The starting design was a nanobody, a single-domain antibody fragment, posed against an HTH cro/C1-type domain-containing protein from Actinomycetes. Domains of this family typically bind DNA. Both chains are numbered sequentially from their first residue, so the nanobody positions do not follow an antibody numbering scheme.

Target sequence: MDTTDQYTQEEIPLSPKGIGTWVRKRRQTLSITQQELATSTNVSRQAIARLEKGSPDVRLSTALDAIQALRGQGNGA

Starting design: DVQLQASGGGSVQAGGSLRLSCVASQNVSDMSFLGWYRQVPGSQRERVALISDLFINLAGSVEGRFTISRDNAKNSIYLQMNNLKPEDSAVYYCRAELGSFYWGQGTQVTVSS

Predicted complex (target, then binder):
């Protein structure tokens, strides 16, 4: 048994589908709507919907902003 | 583990104000998210407010009336509730994330007409 941190966070898979699934799960865990996340990241709700579906044509900036917003800050990882 | 203690609930007439407090057993500055949720009997807990280092999010039904804030020195978060309405009556819970999510005990808010 390695020295497992008592705080576990799933790594974000580095694929469009992995990112999309992670974003959706985090948003739902925090009870944030797609519109609310879109507002917080200054994009359209449609952009968030495409991100969550794993669309490969989502801008990298949109994906990174959504990930940053949904990770928050502090001692989470 | 994180222990969260919510307080400040009570009874108030419509139009009144209450301030809820939640004290954490660990530094709130280390938490990735903190927030307030509420629940009426027979329903799921609904998000009222979230705060992180990056943003504040308020449910549409309370926007303009409620404010969430954080005081790192007191390891606390607050929910200032103004212009309260009977539909705001619920048990209010604070929630925090430090690796995992933790819930506080509820504090009852009752708003009479």
């Amino acid at each position: 048994m390695d020295t497992t941190d008592q705080y576990t966070q799933e790594e974000i898979p580095l694929s469009p589908k992995g990112i999309g699934t992670w974003v959706r799960k985090r948003r739902q865990t925090l009870s944030i709507t797609q519109q609310e996340l879109a507002t917080s990241t200054n994009v359209s709700r449609q952009a968030i919907a495409r991100l969550e579906k794993g669309s490969p044509d989502v801008r990298l900036s949109t994906a990174l902003d959504a990930i940053q917003a949904l990770r928050g800050q502090g001692n989470g990882a | 583990d994180v222990q969260l203690q919510a307080s400040g609930g009570g009874s108030v007439q419509a139009g009144g104000s209450l301030r809820l407090s939640c004290v954490a057993s660990q530094n709130v500055s280390d938490m990735s998210f903190l927030g307030w949720y509420r629940q009426v009997p027979g329903s799921q807990r609904e998000r009222v407010a979230l705060i992180s280092d990056l943003f504040i999010n308020l449910a549409g039904s309370v926007e303009g009336r409620f404010t969430i804030s954080r005081d790192n020195a007191k390891n606390s978060i607050y929910l200032q509730m103004n212009n309260l309405k009977p539909e705001d009556s619920a048990v209010y819970y604070c929630r925090a994330e430090l690796g995992s999510f933790y819930w506080g005990q509820g504090t009852q808010v009752t708003v009479s007409s």

The nanobody sat over a mixed surface of helix and loop. Its CDR1 residue Phe33 covered the target's Leu30, Leu70, Arg71 and Gly72. In CDR2, Leu50 rested on the target's Ile32, Asp53 on Gln73 and Phe55 on Ala69. In CDR3, Phe101 lay against the target's Thr29 and Leu30, Arg95 hydrogen-bonded to the backbone of Thr29, and Glu97 formed a salt bridge with Arg26. Two framework residues joined in: Tyr37 hydrogen-bonded to the backbone of the target's Leu30, while Arg47 contacted Ser31 and paired with Glu36.

The structures and the outcomes below are all computed, and no experiment has checked any of them. Each design carried one edit and was compared with the parent, the best design up to that point.

### p.Phe101Trp

This edit enlarged an aromatic CDR3 residue. In the parent, Phe101 packed against the target's Thr29 and Leu30.

p.Phe101Trp within the binding region of the binder was predicted to disfavor binding to the target, and the parent was kept. Trp101 held Leu30 but lost Thr29, and the hydrogen bonds from the binder's Tyr37 and Arg95 to the target backbone disappeared. The larger ring was probably too bulky for this spot.

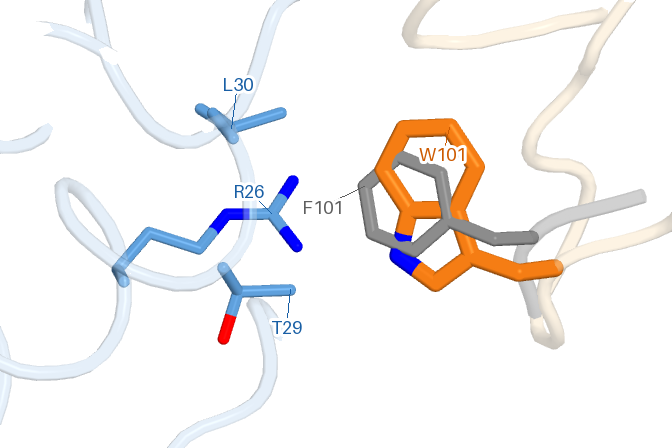
Close-up of p.Phe101Trp, with the old side chain in gray, the new one in orange, and the target's Arg26, Thr29 and Leu30 in blue. Throughout, dashed lines are the polar contacts of just the one model drawn; the text goes by what most predictions agree on, which may be fewer bonds.

### p.Asp30Asn

This edit removed a negative charge from CDR1. Asp30 had only loose contact with the target's loop from Gln73 to Gly76.

The modeled complex suggested that p.Asp30Asn, versus the parent, did not appreciably change binding to the target. The parent was kept. Asn30 formed a backbone-to-backbone hydrogen bond with the target's Gly76, without a predicted benefit. The lost charge had no charged partner among the contacts, which may be why it was not missed.

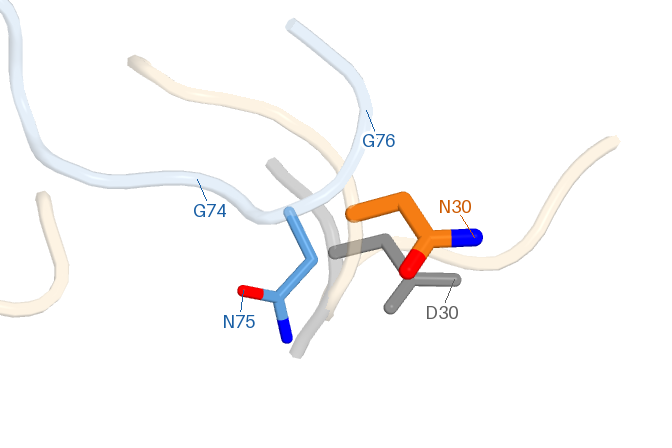
Close-up of p.Asp30Asn beside the target's Gly74, Asn75 and Gly76.

### p.Ser32Thr

This edit added a methyl group in CDR1. Ser32 only grazed the target's Arg71, Gly72 and Gln73.

The p.Ser32Thr variant of the binder was predicted to keep its affinity, and the parent stayed in place. Thr32 packed more firmly on the target's Gln73. So small a gain in surface was perhaps too little to matter.

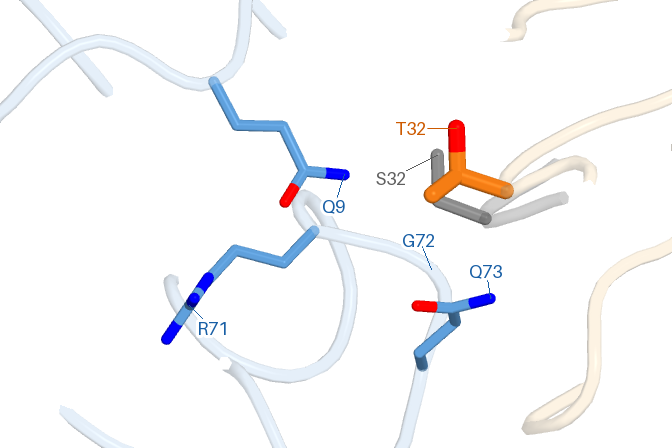
Close-up of p.Ser32Thr near the target's Gln9, Arg71, Gly72 and Gln73.

### p.Ser52Asn

This edit put a larger polar side chain in CDR2. Ser52 lay close to the target's Gly72 but made little contact with it.

With p.Ser52Asn in the binder, affinity for the target was predicted to fall, and the parent was kept. The model did not place this variant reliably, so there are no contacts to explain the result. Asn is bulkier than Ser, and limited space is one possible cause.

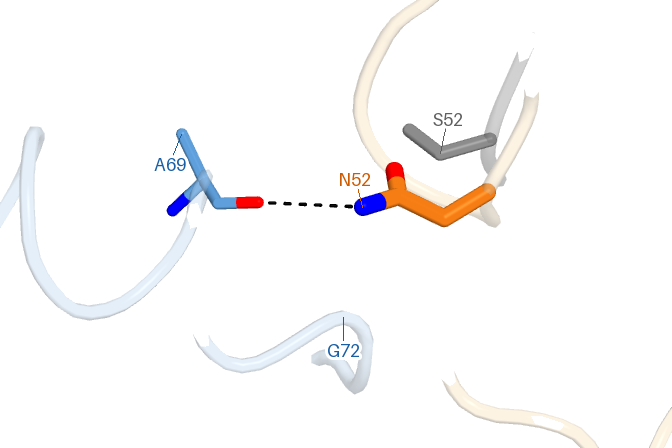
Close-up of p.Ser52Asn by the target's Ala69 and Gly72.

### p.Phe101Tyr

This edit kept the aromatic ring in CDR3 and added a hydroxyl. Phe101 packed on the target's Thr29 and Leu30.

p.Phe101Tyr within the binding region of the binder was expected to disfavor binding to the target, so the parent did not change. Tyr101 hydrogen-bonded to the target's Arg26 and still touched Thr29, but its packing on Leu30 was gone. The new polar contact apparently did not make up for the lost apolar one.

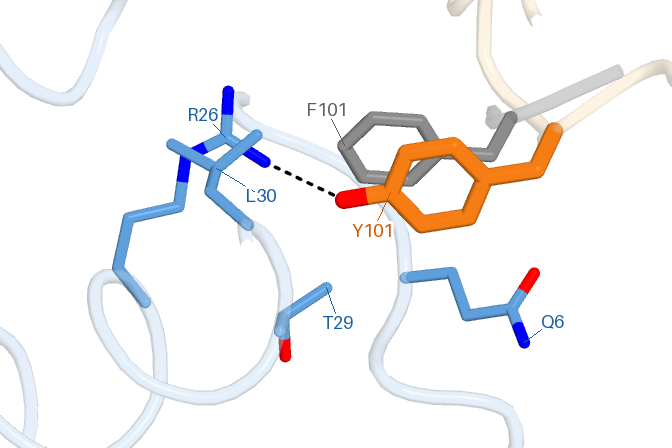
Close-up of p.Phe101Tyr with the target's Gln6, Arg26, Thr29 and Leu30.

### p.Phe55Tyr

This edit added a hydroxyl to a CDR2 ring. Phe55 packed on the target's Ala69.

The modeled complex suggested that p.Phe55Tyr, versus the parent, left binding to the target about the same. The parent was retained. Tyr55 also packed on Ala69, and its hydroxyl found no recorded partner, which fits the flat result.

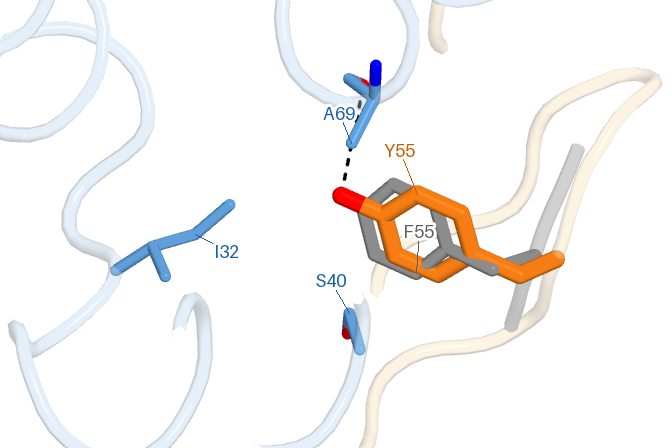
Close-up of p.Phe55Tyr beside the target's Ile32, Ser40 and Ala69.

### p.Asp30Ser

This edit replaced the charged CDR1 residue with a small polar one. Asp30 touched the target's Gln73, Gly74, Asn75 and Gly76 only lightly.

The p.Asp30Ser variant of the binder was predicted to hold its affinity, and the parent was kept. Ser30 retained just a faint contact with Gln73. The original contacts were probably too weak for their loss to count.

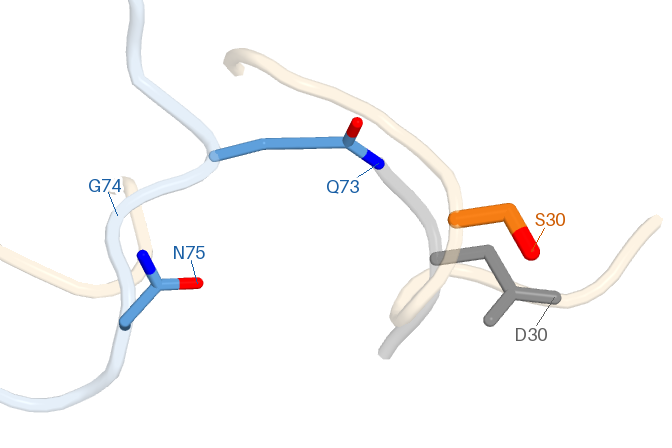
Close-up of p.Asp30Ser by the target's Gln73, Gly74 and Asn75.

### p.Leu58Pro

This edit placed a proline near the end of CDR2. Leu58 had only a passing contact with the target's Glu36.

With p.Leu58Pro in the binder, affinity for the target was predicted to rise, and this design became the parent. Pro58 itself had no lasting contact with the target. Elsewhere, Phe33 reached the target's Arg26, Leu54 packed on Gln73, and Asp53 formed a backbone-to-backbone hydrogen bond with Gly72. Proline restricts the backbone, so the benefit may have come indirectly, through the loop's shape.

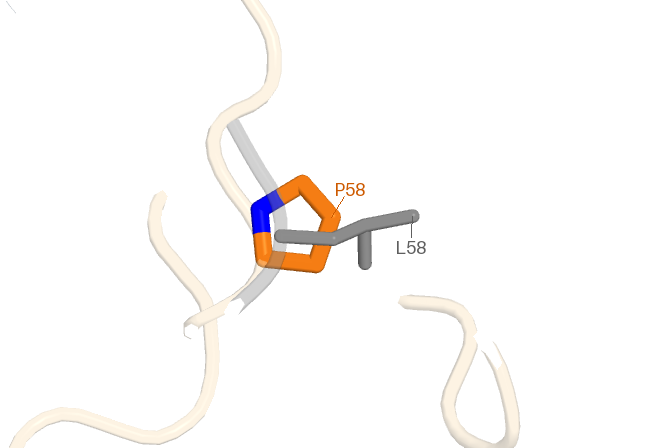
Close-up of p.Leu58Pro, where no target residue is near enough to be drawn.

### p.Asp53Tyr

This edit exchanged a compact acid in CDR2 for a large aromatic residue. In the parent, Asp53 packed on the target's Gln73 and shared the backbone hydrogen bond with Gly72.

p.Asp53Tyr within the binding region of the binder was predicted to disfavor binding to the target strongly. The parent was kept. Tyr53 merely brushed Gly72 and Gly74, the hydrogen bond was lost, and so were the contacts of Ser32 with Gln73 and Phe33 with Arg26. The bulk of Tyr likely disturbed this close approach.

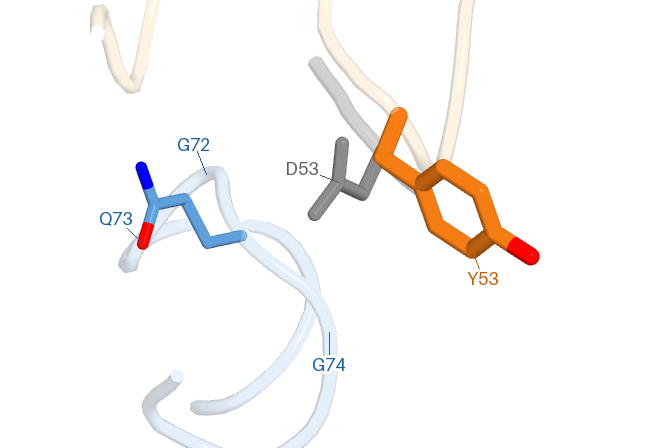
Close-up of p.Asp53Tyr near the target's Gly72, Gln73 and Gly74.

### p.Phe101Leu

This edit kept the CDR3 side chain apolar but removed its ring. Phe101 packed on the target's Thr29 and Leu30.

The modeled complex suggested that p.Phe101Leu, versus the parent, loosened binding to the target, and the parent remained. Leu101 had only slight contact with Thr29. The hydrogen bond from Tyr37 to the backbone of Leu30 and the packing of Ser32 on Gln73 were also lost. Without the ring, the side chain probably covered too little of the target.

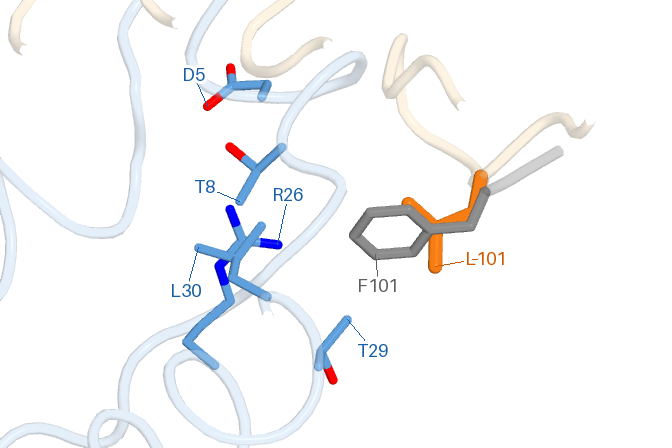
Close-up of p.Phe101Leu with the target's Asp5, Thr8, Arg26, Thr29 and Leu30.

### p.Asn57Leu

This edit changed a polar CDR2 residue to an apolar one. Asn57 had no stable contact with the target.

The p.Asn57Leu variant of the binder was predicted to gain affinity, and it became the parent, with Pro58 still in place. Leu57 packed on the target's Ile32 and Glu36, although Phe55 gave up a contact with Ile32. An apolar side chain beside Ile32 is a plausible source of the gain.

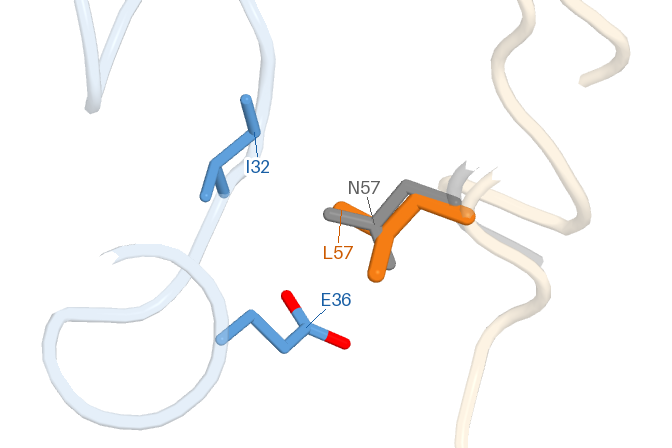
Close-up of p.Asn57Leu against the target's Ile32 and Glu36.

### p.Phe55Ile

This edit replaced the CDR2 ring with a smaller, branched apolar side chain. Phe55 packed on the target's Ala69.

With p.Phe55Ile in the binder, affinity for the target was predicted to rise, and the design became the parent, carrying Ile55, Leu57 and Pro58. Ile55 kept the contact with Ala69. Phe33 lost Arg71, however, and Tyr37 lost its hydrogen bond to the backbone of Leu30, so the contacts do not account for the improvement.

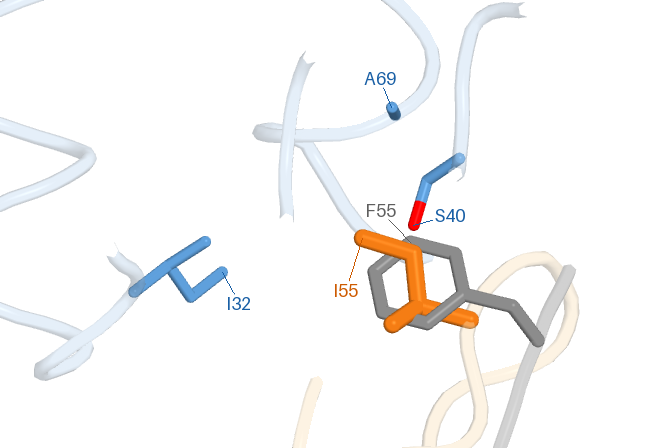
Close-up of p.Phe55Ile by the target's Ile32, Ser40 and Ala69.

### p.Ser52Tyr

This edit put a large aromatic residue at a small CDR2 position. In the parent, Ser52 packed on the target's Gly72.

p.Ser52Tyr within the binding region of the binder was predicted to disfavor binding to the target by a wide margin, and the parent was kept. No trustworthy placement came out of the model, so the contacts cannot explain the drop. Crowding by the much larger side chain is a reasonable guess.

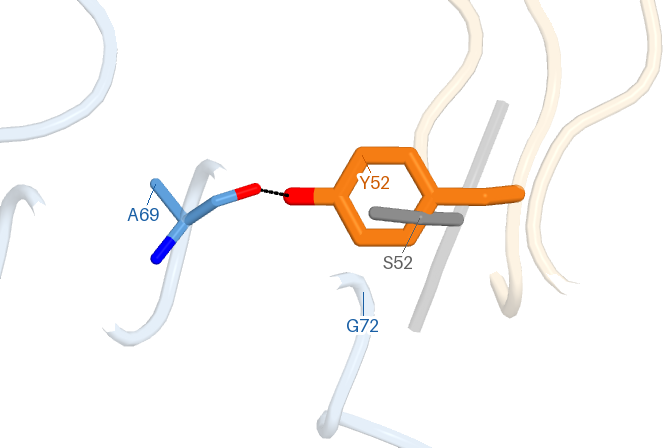
Close-up of p.Ser52Tyr near the target's Ala69 and Gly72.

### p.Leu50Arg

This edit introduced a positive charge in CDR2. Leu50 packed on the target's Ile32.

The modeled complex suggested that p.Leu50Arg, versus the parent, greatly loosened binding to the target. The parent did not change. This variant's pose was also too uncertain to read contacts from. A charged side chain is a poor substitute for Leu against Ile32, which may be the cause.

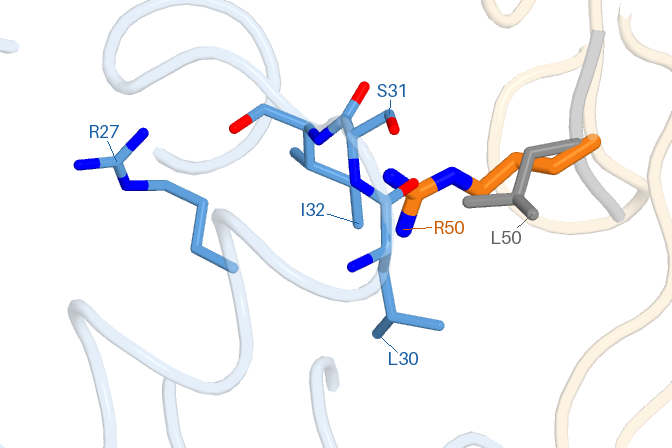
Close-up of p.Leu50Arg, laid onto the earlier design's pose, with the target's Arg27, Leu30, Ser31 and Ile32.

### p.Phe33His

This edit swapped a CDR1 phenyl ring for a smaller, more polar one. Phe33 packed on the target's Leu30, Leu70 and Gly72.

The p.Phe33His variant of the binder was predicted to lose affinity, and the parent was kept. His33 still packed on Leu30 and Leu70, exchanged Gly72 for Arg71, and hydrogen-bonded to Arg26. The more polar ring was probably less at home between the two leucines.

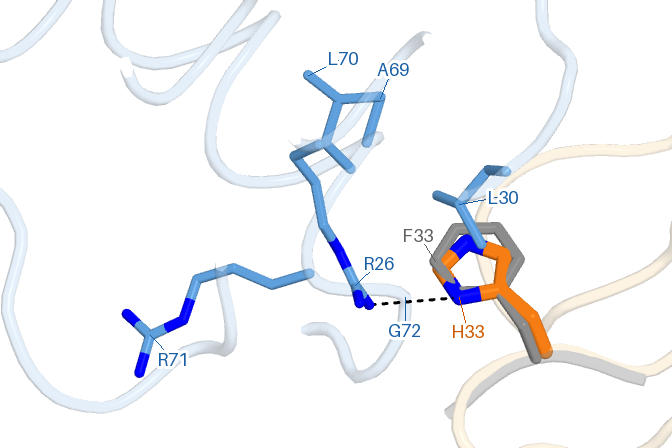
Close-up of p.Phe33His with the target's Arg26, Leu30, Ala69, Leu70, Arg71 and Gly72.

### p.Leu57Phe

This edit put a bulkier apolar residue in CDR2. Leu57 packed on the target's Ile32 and Glu36.

With p.Leu57Phe in the binder, affinity for the target was predicted to fall sharply, and the parent was kept. Phe57 packed on Ile32, Leu37 and Ser40. Tyr37 and Leu50 gained contacts with Leu30, while Ile55 moved from Ala69 to Ser40. More contacts did not mean a better prediction here; the larger ring may have pushed the loop out of place.

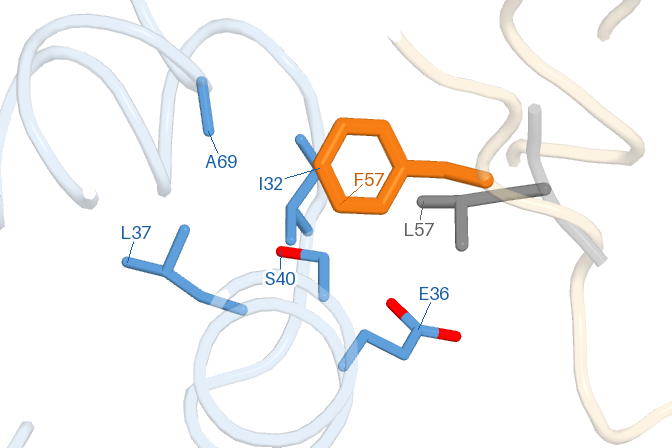
Close-up of p.Leu57Phe near the target's Ile32, Glu36, Leu37, Ser40 and Ala69.

### p.Ser32Thr in the later parent

This edit was the same CDR1 methyl addition, now alongside Ile55, Leu57 and Pro58. Ser32 packed on the target's Gly72.

p.Ser32Thr within the binding region of the binder was predicted to have a neutral influence on binding to the target, and the parent was kept. Thr32 packed on Gln73 instead of Gly72, and Tyr37 touched Ser31. One light contact seems to have replaced another.

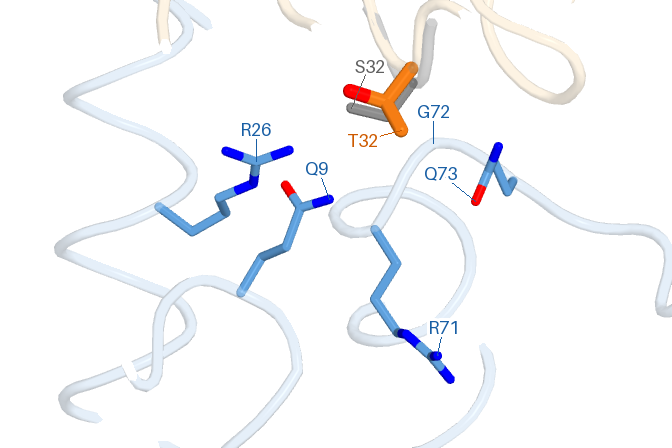
Close-up of p.Ser32Thr in the later parent, with the target's Gln9, Arg26, Arg71, Gly72 and Gln73.

### The final design and what this target wants

The best design overall carried p.Phe55Ile + p.Asn57Leu + p.Leu58Pro and was predicted to bind far better than the starting design.

Final design: DVQLQASGGGSVQAGGSLRLSCVASQNVSDMSFLGWYRQVPGSQRERVALISDLIILPAGSVEGRFTISRDNAKNSIYLQMNNLKPEDSAVYYCRAELGSFYWGQGTQVTVSS

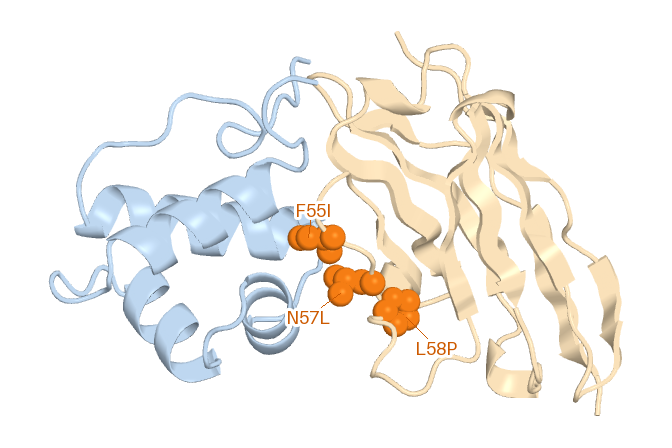
The whole final complex, with the target in pale blue, the binder in pale orange, and the side chains changed by p.Phe55Ile, p.Asn57Leu and p.Leu58Pro as orange spheres.

The predictions favored an apolar center flanked by charge pairs. Position 101 wanted Phe against the target's Thr29 and Leu30: Trp, Tyr and Leu all did worse. Phe33 was preferred over His beside Leu30 and Leu70. Leu50 suited Ile32, where Arg was strongly disfavored.

CDR2 was sensitive to size. Position 57 favored Leu over both Asn and the larger Phe. Position 55 needed an apolar contact with Ala69; Ile was favored there, though only tried once Leu57 and Pro58 were present. Pro58 seemed to help without touching the target. Position 52 favored small Ser, and Asp53 was much preferred to Tyr near Gly72 and Gln73.

Positions 30 and 32 tolerated the small changes tried, so they offered little to gain. Arg47 with Glu36, Glu97 with Arg26, and Arg95 with the backbone of Thr29 persisted in the final model. They were never edited, so keeping them is a sensible default rather than a tested lesson. The predictions advised against bulk at positions 52, 53 and 57, and against charge at position 50.